Side-chain swaps in a minibinder against ribosome-recycling factor

The target is ribosome-recycling factor from Psychrobacter arcticus: MIKEIKQDGEARMQKTLEALESTFSKVRTGRAHPGMLSGVMVSYYGSDTPLNQVASVNVEDSRTLLVQPFDRTMVQAIDKAIREADLGLNPMTADVIRVPMPALTEETRRDMQKLARGEAENSRVSIRNIRRDMMNDIKELAKEKEISEDDEHRASDDIQKITDKYIETIDSRLSKKESDLMSV

The starting binder has 92 residues: MEIDIFVYENDKDKRKALIVGEDDDFEVFGIAKIDDETNEIAGDIMLFNKKSQRVAVFRVEAKSLEELKEKAREGVKIRAEKVFGYKDLDVE

A model of the two together, with the target as the first chain:
């Protein structure tokens, strides 16, 4: 009876944690996409030419585009075109042009951090509700004299320890998610 | 593809909606603002084609989260077909 109450409660708490992890996998910032530069026009021999005809554009990592001019003499013209496209981009230029995500992603990171904190709090509320249900079930067993007063106290202590474990895990997962959202 | 919407408040206590979706071919990302007085919802949604590396961007306006989700689904479906040639994209 007590063992089943604890097992069922912990199974519900585990599902709460799994739901939080699924949500965290969907909460993200925008990513660098080569399509951000699809409208950039570069002056090439006096003609406005689409960027993709004078350079390759690839994702170097989740926050950086790599622009490799086919003709190295075009490096400065391409850099200028990206800066002038009014996209909020500040390329870092050498033999190749690196385009980091603009500072506007900082607002998105803060938004996603706020969202993650809210979802973690909802999960903590769910864990506490499950604890309350488990405590009520134990209290009813004691009221019906199906368990002793000593058994009730031990089960209540165990339920609190289980609850604390899941709350701590939620806190740890949130801390990890916040770190992931803030890393560049 | 399933479209998920997450409502949250930013640091200025303004409500926003994160709009996300992904399948093997496409990625969807958008943030919409929610007017607390009128419940009008508006924002831009980016549809990224993973194979071509091309992006389509479209605006959505809605008066409820249910309408927002429906308009996001429809906008994604239309752009997948008209911009990328994907007739059969299933958007939920």
């Amino acid at each position: 009876m007590i063992k089943e109450i604890k097992q069922d409660g912990e199974a519900r708490m585990q599902k709460t944690l799994e739901a939080l992890e699924s949500t965290f996998s969907k909460v993200r910032t925008g990513r660098a996409h080569p399509g951000m530069l699809s409208g950039v026009m570069v002056s090439y021999y006096g003609s406005d030419t689409p960027l993709n005809q004078v350079a390759s554009v690839n994702v170097e990592d989740s926050r950086t585009l790599l622009v490799q001019p086919f003709d190295r003499t075009m490096v400065q013209a391409i850099d200028k075109a990206i800066r002038e496209a009014d996209l909020g981009l500040n390329p870092m230029t050498a033999d190749v042009i690196r385009v980091p995500m603009p500072a506007l992603t900082e607002e998105t990171r803060r938004d996603m951090q706020k969202l993650a904190r809210g979802e973690a709090e909802n999960s903590r509320v769910s864990i506490r509700n499950i604890r309350r249900d488990m405590m009520n079930d134990i209290k009813e067993l004691a009221k019906e004299k199906e368990i002793s007063e000593d058994d009730e106290h031990r089960a209540s202590d165990d339920i609190q320890k289980i609850t604390d474990k899941y709350i701590e895990t939620i806190d740890s997962r949130l801390s990890k998610k916040e770190s992931d959202l803030m890393s560049v | 593809m399933e479209i998920d919407i997450f409502v949250y408040e930013n640091d200025k206590d303004k409500r926003k909606a994160l709009i996300v979706g992904e399948d093997d071919d496409f990625e969807v990302f958008g943030i919409a603002k929610i007017d607390d007085e009128t419940n009008e919802i508006a924002g831009d949604i980016m549809l990224f084609n993973k194979k071509s590396q091309r992006v389509a961007v479209f605006r959505v306006e809605a008066k409820s989260l249910e309408e927002l989700k429906e308009k996001a689904r429809e906008g994604v479906k239309i752009r997948a077909e008209k911009v990328f040639g994907y007739k059969d994209l299933d958007v939920e």

The site includes a target loop running from V27 to H33, flanked by helical residues such as T23, K26 and G35. Alongside lies a target helix where nonpolar M112 and L115 sit among charged E107, R110, D111 and K114. The binder meets this surface mainly with its strands. All structures and binding outcomes here are computed, and none has been checked by experiment.

Would F48Y, in strand 4, strengthen the starting binder's grip?

Prediction: No, binding stays roughly where it was. Either ring rests against target H33, and the added hydroxyl finds no new partner. Binder N10 loses its backbone hydrogen bond to target K114, and binder K16 its salt bridge to target D111. The starting design remains the current lead.

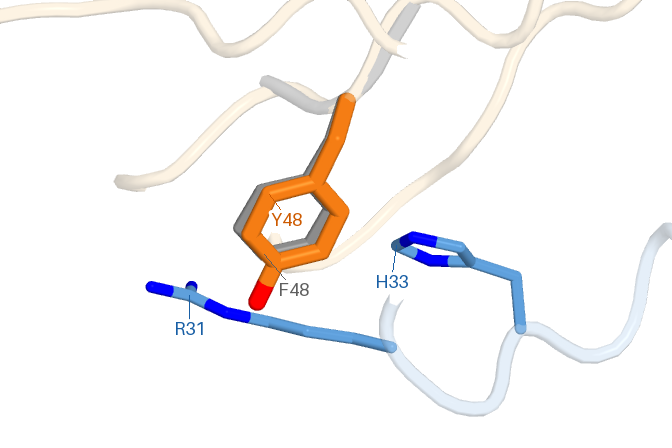
F48Y near target R31 and H33, with the old binder overlaid on the new pose, the old side chain gray, the new one orange and target residues blue. Each close-up shows one of several predicted models, with close polar atoms joined by dashes; a bond that most other predictions lack is treated as absent in the text.

Is F29S, in strand 3, worth making?

Prediction: Probably not; binding is expected to fall. The phenylalanine lies against target T29 and G30, whereas with serine the binder cannot be placed reliably. A small polar group presumably cannot cover the loop as a ring does.

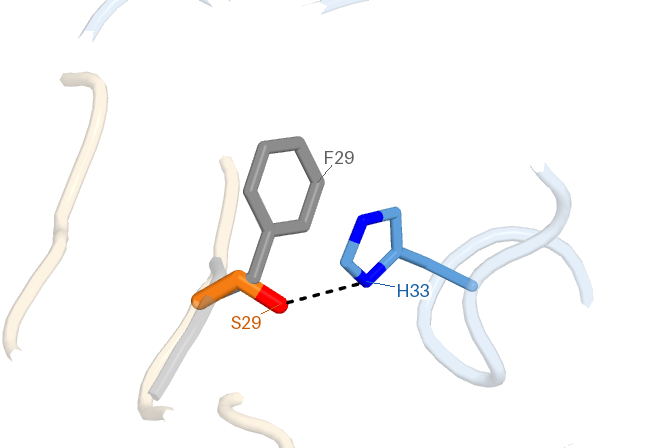
F29S in overlay, with target H33.

Does V55N, in strand 5, give better affinity than the current lead has?

Prediction: No, about equal affinity. Valine sits against target G35, while asparagine only grazes target H33, P34 and G35, and binder E27 gains packing against target R31. This edge seems tolerant, but the swap is not kept.

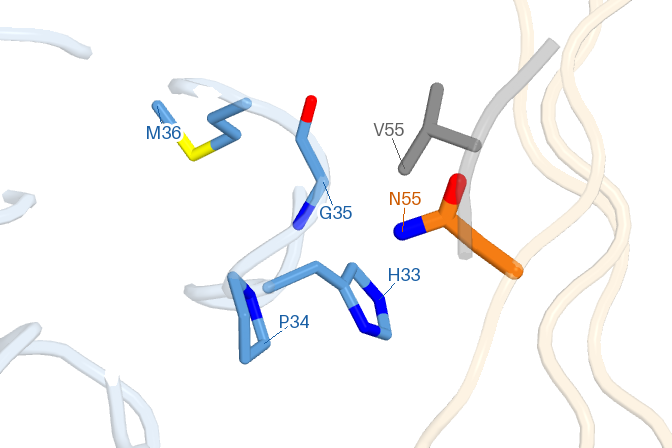
V55N beside target H33, P34, G35 and M36.

Is V20W, in strand 2, a gain-of-affinity swap?

Prediction: No, it reduces affinity sharply. Valine only brushes target K26 and R28, yet the tryptophan candidate has no dependable binding arrangement. There may simply be no room for so large a ring.

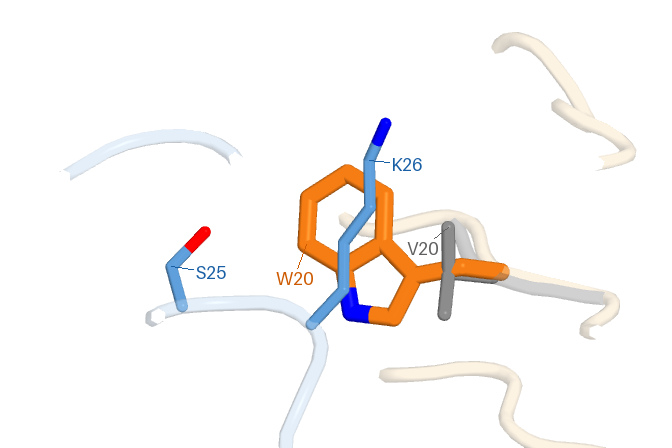
V20W in overlay, with target S25 and K26.

Would F29W tighten the binder's hold on the target?

Prediction: Yes, it strengthens binding. Tryptophan keeps the contacts with target T29 and G30, reaches target R28 and T108, and hydrogen-bonds to the backbone of that arginine. A broader ring carrying an NH donor plausibly suits a loop with exposed backbone. This candidate becomes the current lead.

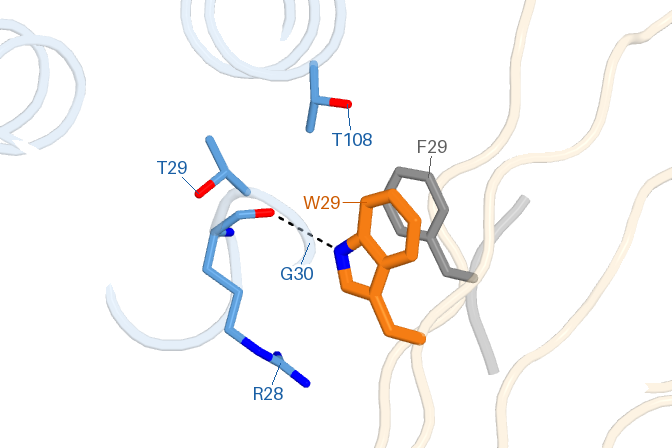
F29W with target R28, T29, G30 and T108.

What about D4E+F6T+D11E+W29Y: is it worth it?

Prediction: Probably not; binding should fall steeply. In the current lead, binder D4 and D11 form salt bridges with target K26 and R110 respectively, binder F6 covers target T23, K26 and L115, and binder W29 holds the loop. The candidate has no trustworthy placement. Lost aromatic surface is a likely cause, though the four swaps cannot be separated.

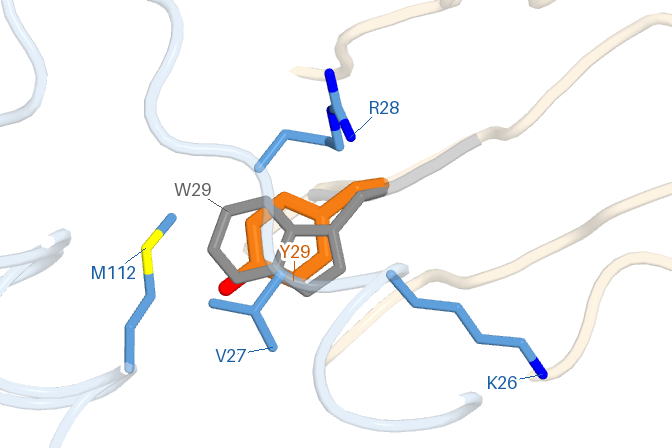
W29Y in overlay, with target K26, V27, R28 and M112.

Does Y8F+D44N+M46S+R73K improve on the current lead's affinity?

Prediction: Yes, better affinity. In strand 1, binder F8 gives up tyrosine's hydrogen bond to target D111 but still lies against D111, M112 and L115. In strand 4, binder N44 gains a contact with target L87, while binder S46 only skims target M36, where methionine met both H33 and M36. Binder position 73, in a helix, makes no lasting contact either way.

Elsewhere, binder V55 gains target M36 and binder E27 lets go of target R28. No single swap can take the credit, and all four are carried forward.

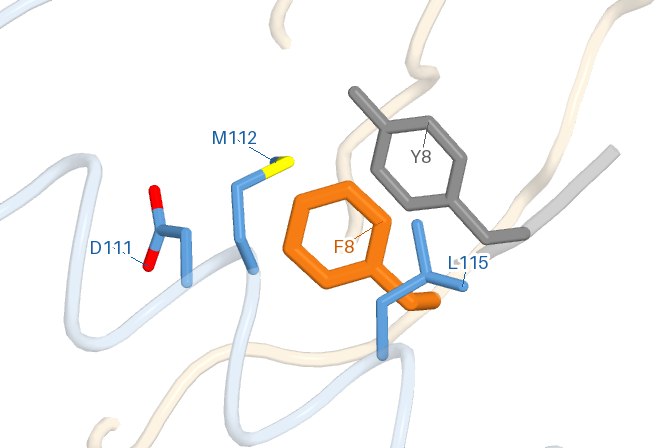
Y8F with target D111, M112 and L115.

Is I31V, in strand 3, a swap that raises affinity?

Prediction: No, affinity is essentially unchanged. Both side chains make only glancing contact with target M112. Binder E27 regains its salt bridge to target R28 and binder S46 hydrogen-bonds to target H33, while some packing against target A103, H33 and G35 is lost. These shifts may cancel, and isoleucine stays.

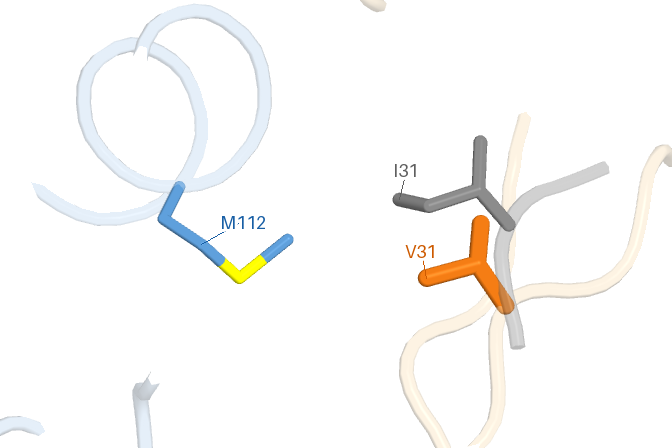
I31V beside target M112.

Would N44P make the grip stronger?

Prediction: No, it weakens the grip greatly. Asparagine touches target L87, but with proline no convincing complex emerges. Proline lacks a backbone NH and restricts the chain, so it may distort strand 4.

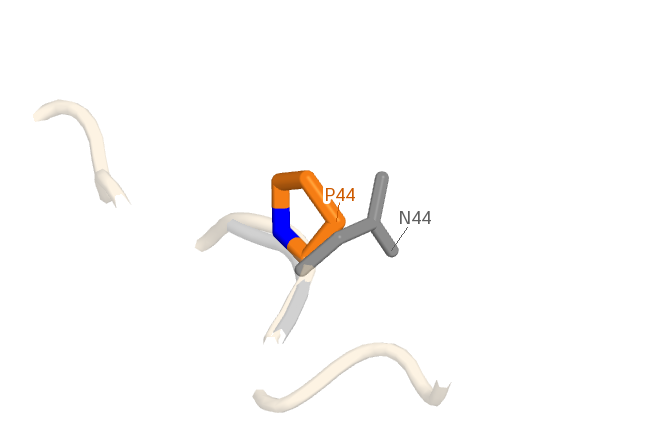
N44P in overlay, with no target residue close enough to draw.

Is there anything to gain from F8R?

Prediction: Probably not; a large drop in binding is expected. Phenylalanine covers target D111, M112 and L115, and with arginine the binder's position becomes uncertain. Although arginine could in principle pair with the aspartate, this largely nonpolar patch appears to prefer an aromatic ring.

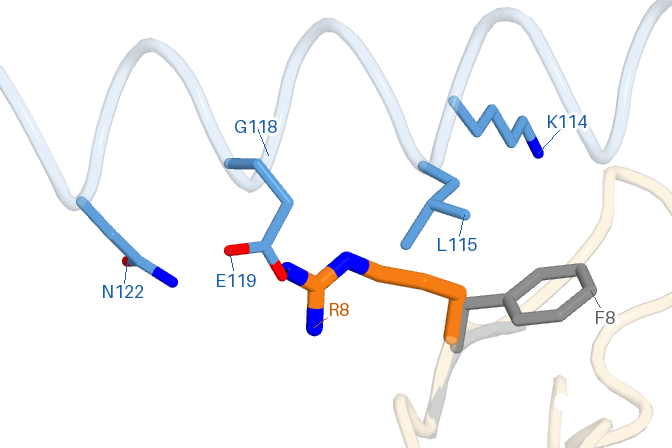
F8R in overlay, with target K114, L115, G118, E119 and N122.

Does E9R, in strand 1, give higher affinity than the current lead has?

Prediction: Yes, higher affinity. Either residue scarcely reaches target K114, and binder V55 loses its contact with target M36, so the contacts do not explain the gain. The swap joins the current lead.

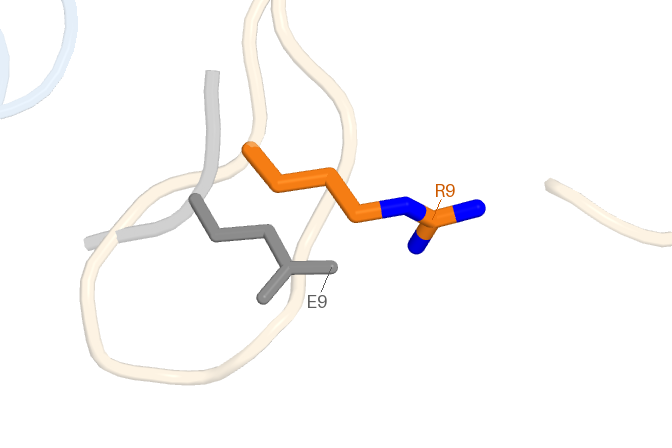
E9R, with no target residue near enough to show.

Does K16N, in strand 2, count as a gain-of-affinity swap?

Prediction: No, it reduces affinity severely. Lysine forms salt bridges with target E107 and D111, and the asparagine candidate cannot be positioned with confidence. A shorter, neutral side chain probably cannot serve this acidic pair.

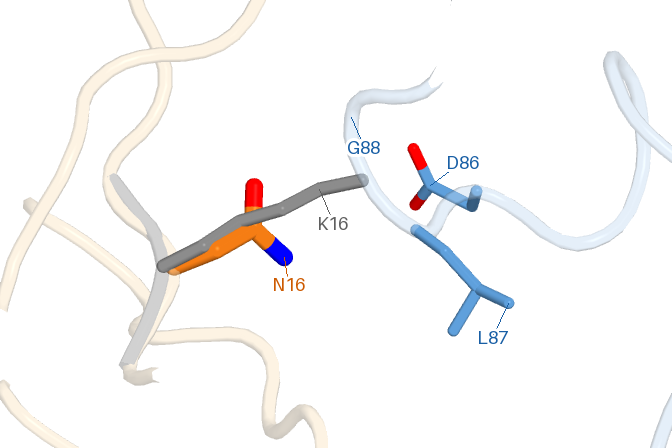
K16N in overlay, with target D86, L87 and G88.

Would L18D, also in strand 2, strengthen the binder's hold?

Prediction: No, the hold becomes far weaker. Leucine nestles among target V27, M112 and L115, while aspartate leaves the binding geometry unresolved. Burying a charge among these nonpolar groups is likely to be costly.

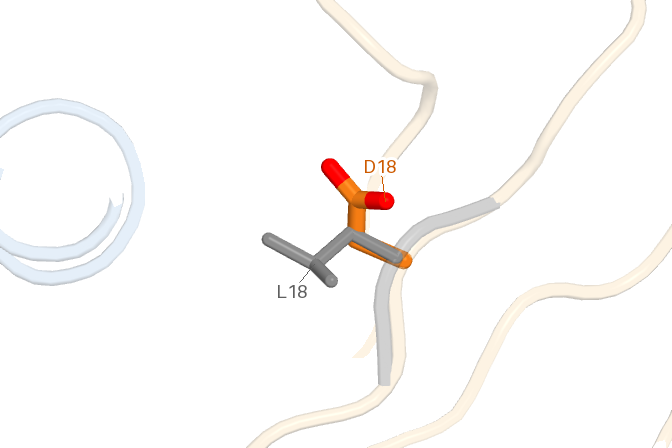
L18D in overlay, with no target residue within drawing range.

Is F8Y+D11E+L18F+W29F worth making?

Prediction: Probably not; binding is computed to fall a long way. Binder Y8 restores the hydrogen bond to target D111, and binder E11 pairs with target R110 where aspartate paired with K114. However, binder F18 loses target V27, and binder F29 loses target T108 and R28, including the backbone hydrogen bond.

Elsewhere, the binder gains a salt bridge to target R28 and packing at P34 and G35, but loses its hydrogen bond to target K114, its salt bridge to E107 and some packing at R31. Undoing the tryptophan probably contributes, though its share is not isolated here.

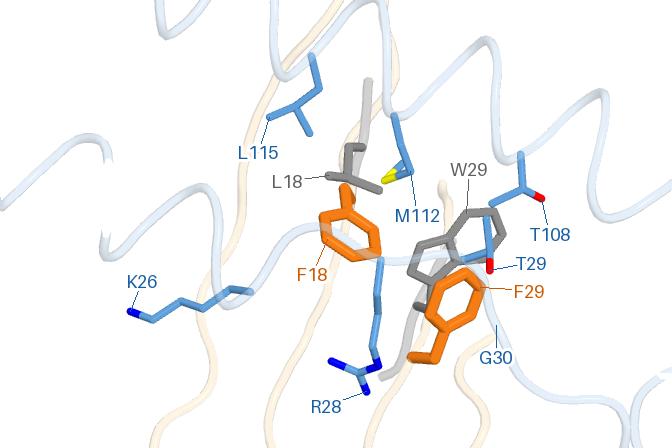
W29F and L18F with target K26, R28, T29, G30, T108, M112 and L115.

Does F8Y+R9E+F48L+V55A offer better affinity than the current lead?

Prediction: No, poorer affinity. Binder Y8 again hydrogen-bonds to target D111, and binder position 9 stays at the fringe of target K114. The smaller binder residues cover less: L48 hardly reaches target R31, and A55 keeps target H33 but loses G35. Salt bridges rearrange, and binder V28 loses its backbone hydrogen bond to target R28. Thinner packing and the reversal of E9R may both matter.

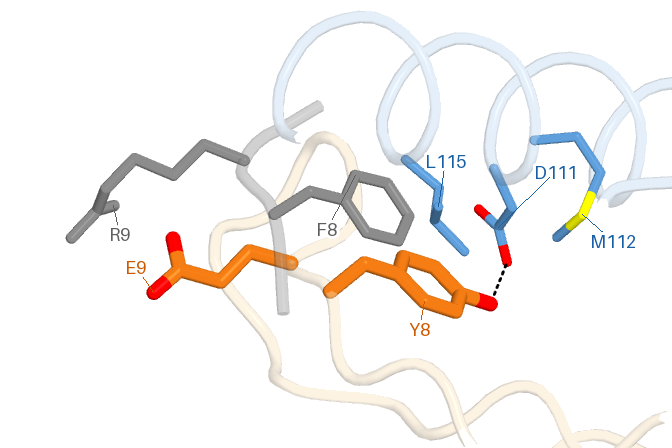
F8Y and R9E with target D111, M112 and L115.

Is D11Q+L18W+V28N+V55T a gain-of-affinity combination?

Prediction: No, it reduces affinity greatly. In the current lead, binder D11 pairs with target K114, binder L18 meets target V27, M112 and L115, binder V28 makes a backbone hydrogen bond to target R28, and binder V55 touches target H33 and G35. The candidate gives no reliable complex to compare. Crowding by tryptophan and the lost charge are possible causes, neither tested alone.

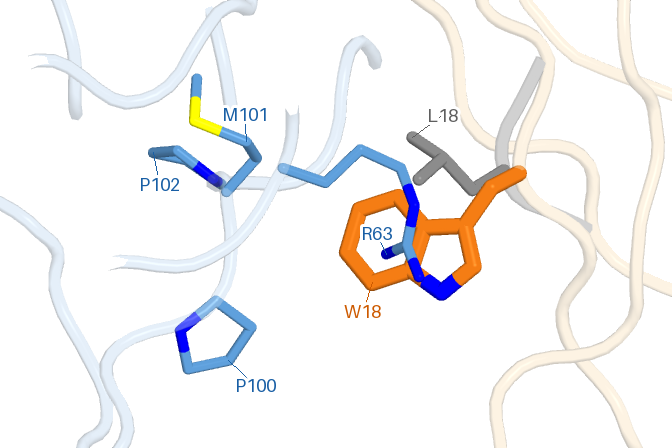
L18W in overlay, with target R63, P100, M101 and P102.

The best design overall carries Y8F+E9R+F29W+D44N+M46S+R73K. It is predicted to bind far better than the start, with moderate confidence in the modelled interface.

Its sequence is: MEIDIFVFRNDKDKRKALIVGEDDDFEVWGIAKIDDETNEIAGNISLFNKKSQRVAVFRVEAKSLEELKEKAKEGVKIRAEKVFGYKDLDVE

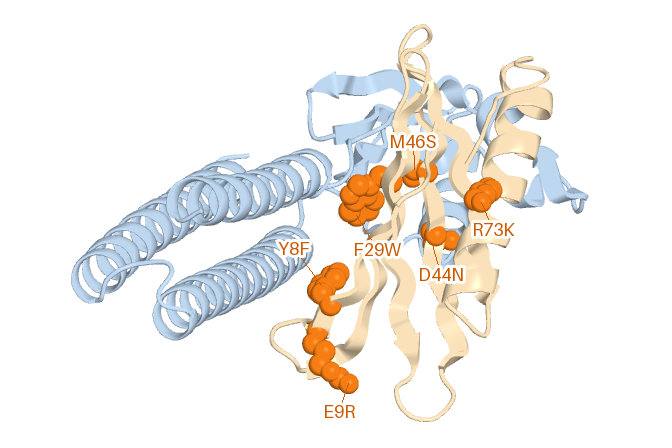
The final complex, with the target pale blue, the binder pale orange and side chains that differ from the start as orange spheres.

So what does this target want from a binder? The predictions favor tryptophan at binder position 29 against the target's R28 to G30 stretch, next to the backbone hydrogen bond from binder V28. They favor nonpolar cover from binder F6, F8 and L18 around target M112 and L115, and lysine at binder position 16 facing target E107 and D111. Binder D4, D11 and E27 pair with target K26, K114 and R31 respectively, though none is tested alone. Arginine at binder position 9 is favored for reasons the contacts leave open.

The predictions argue against charge at binder positions 8 and 18, a small polar residue at 29, a short neutral one at 16, great bulk at 20 and proline at 44. Binder positions 31, 48 and 55 tolerate the single swaps tried, with no expected gain.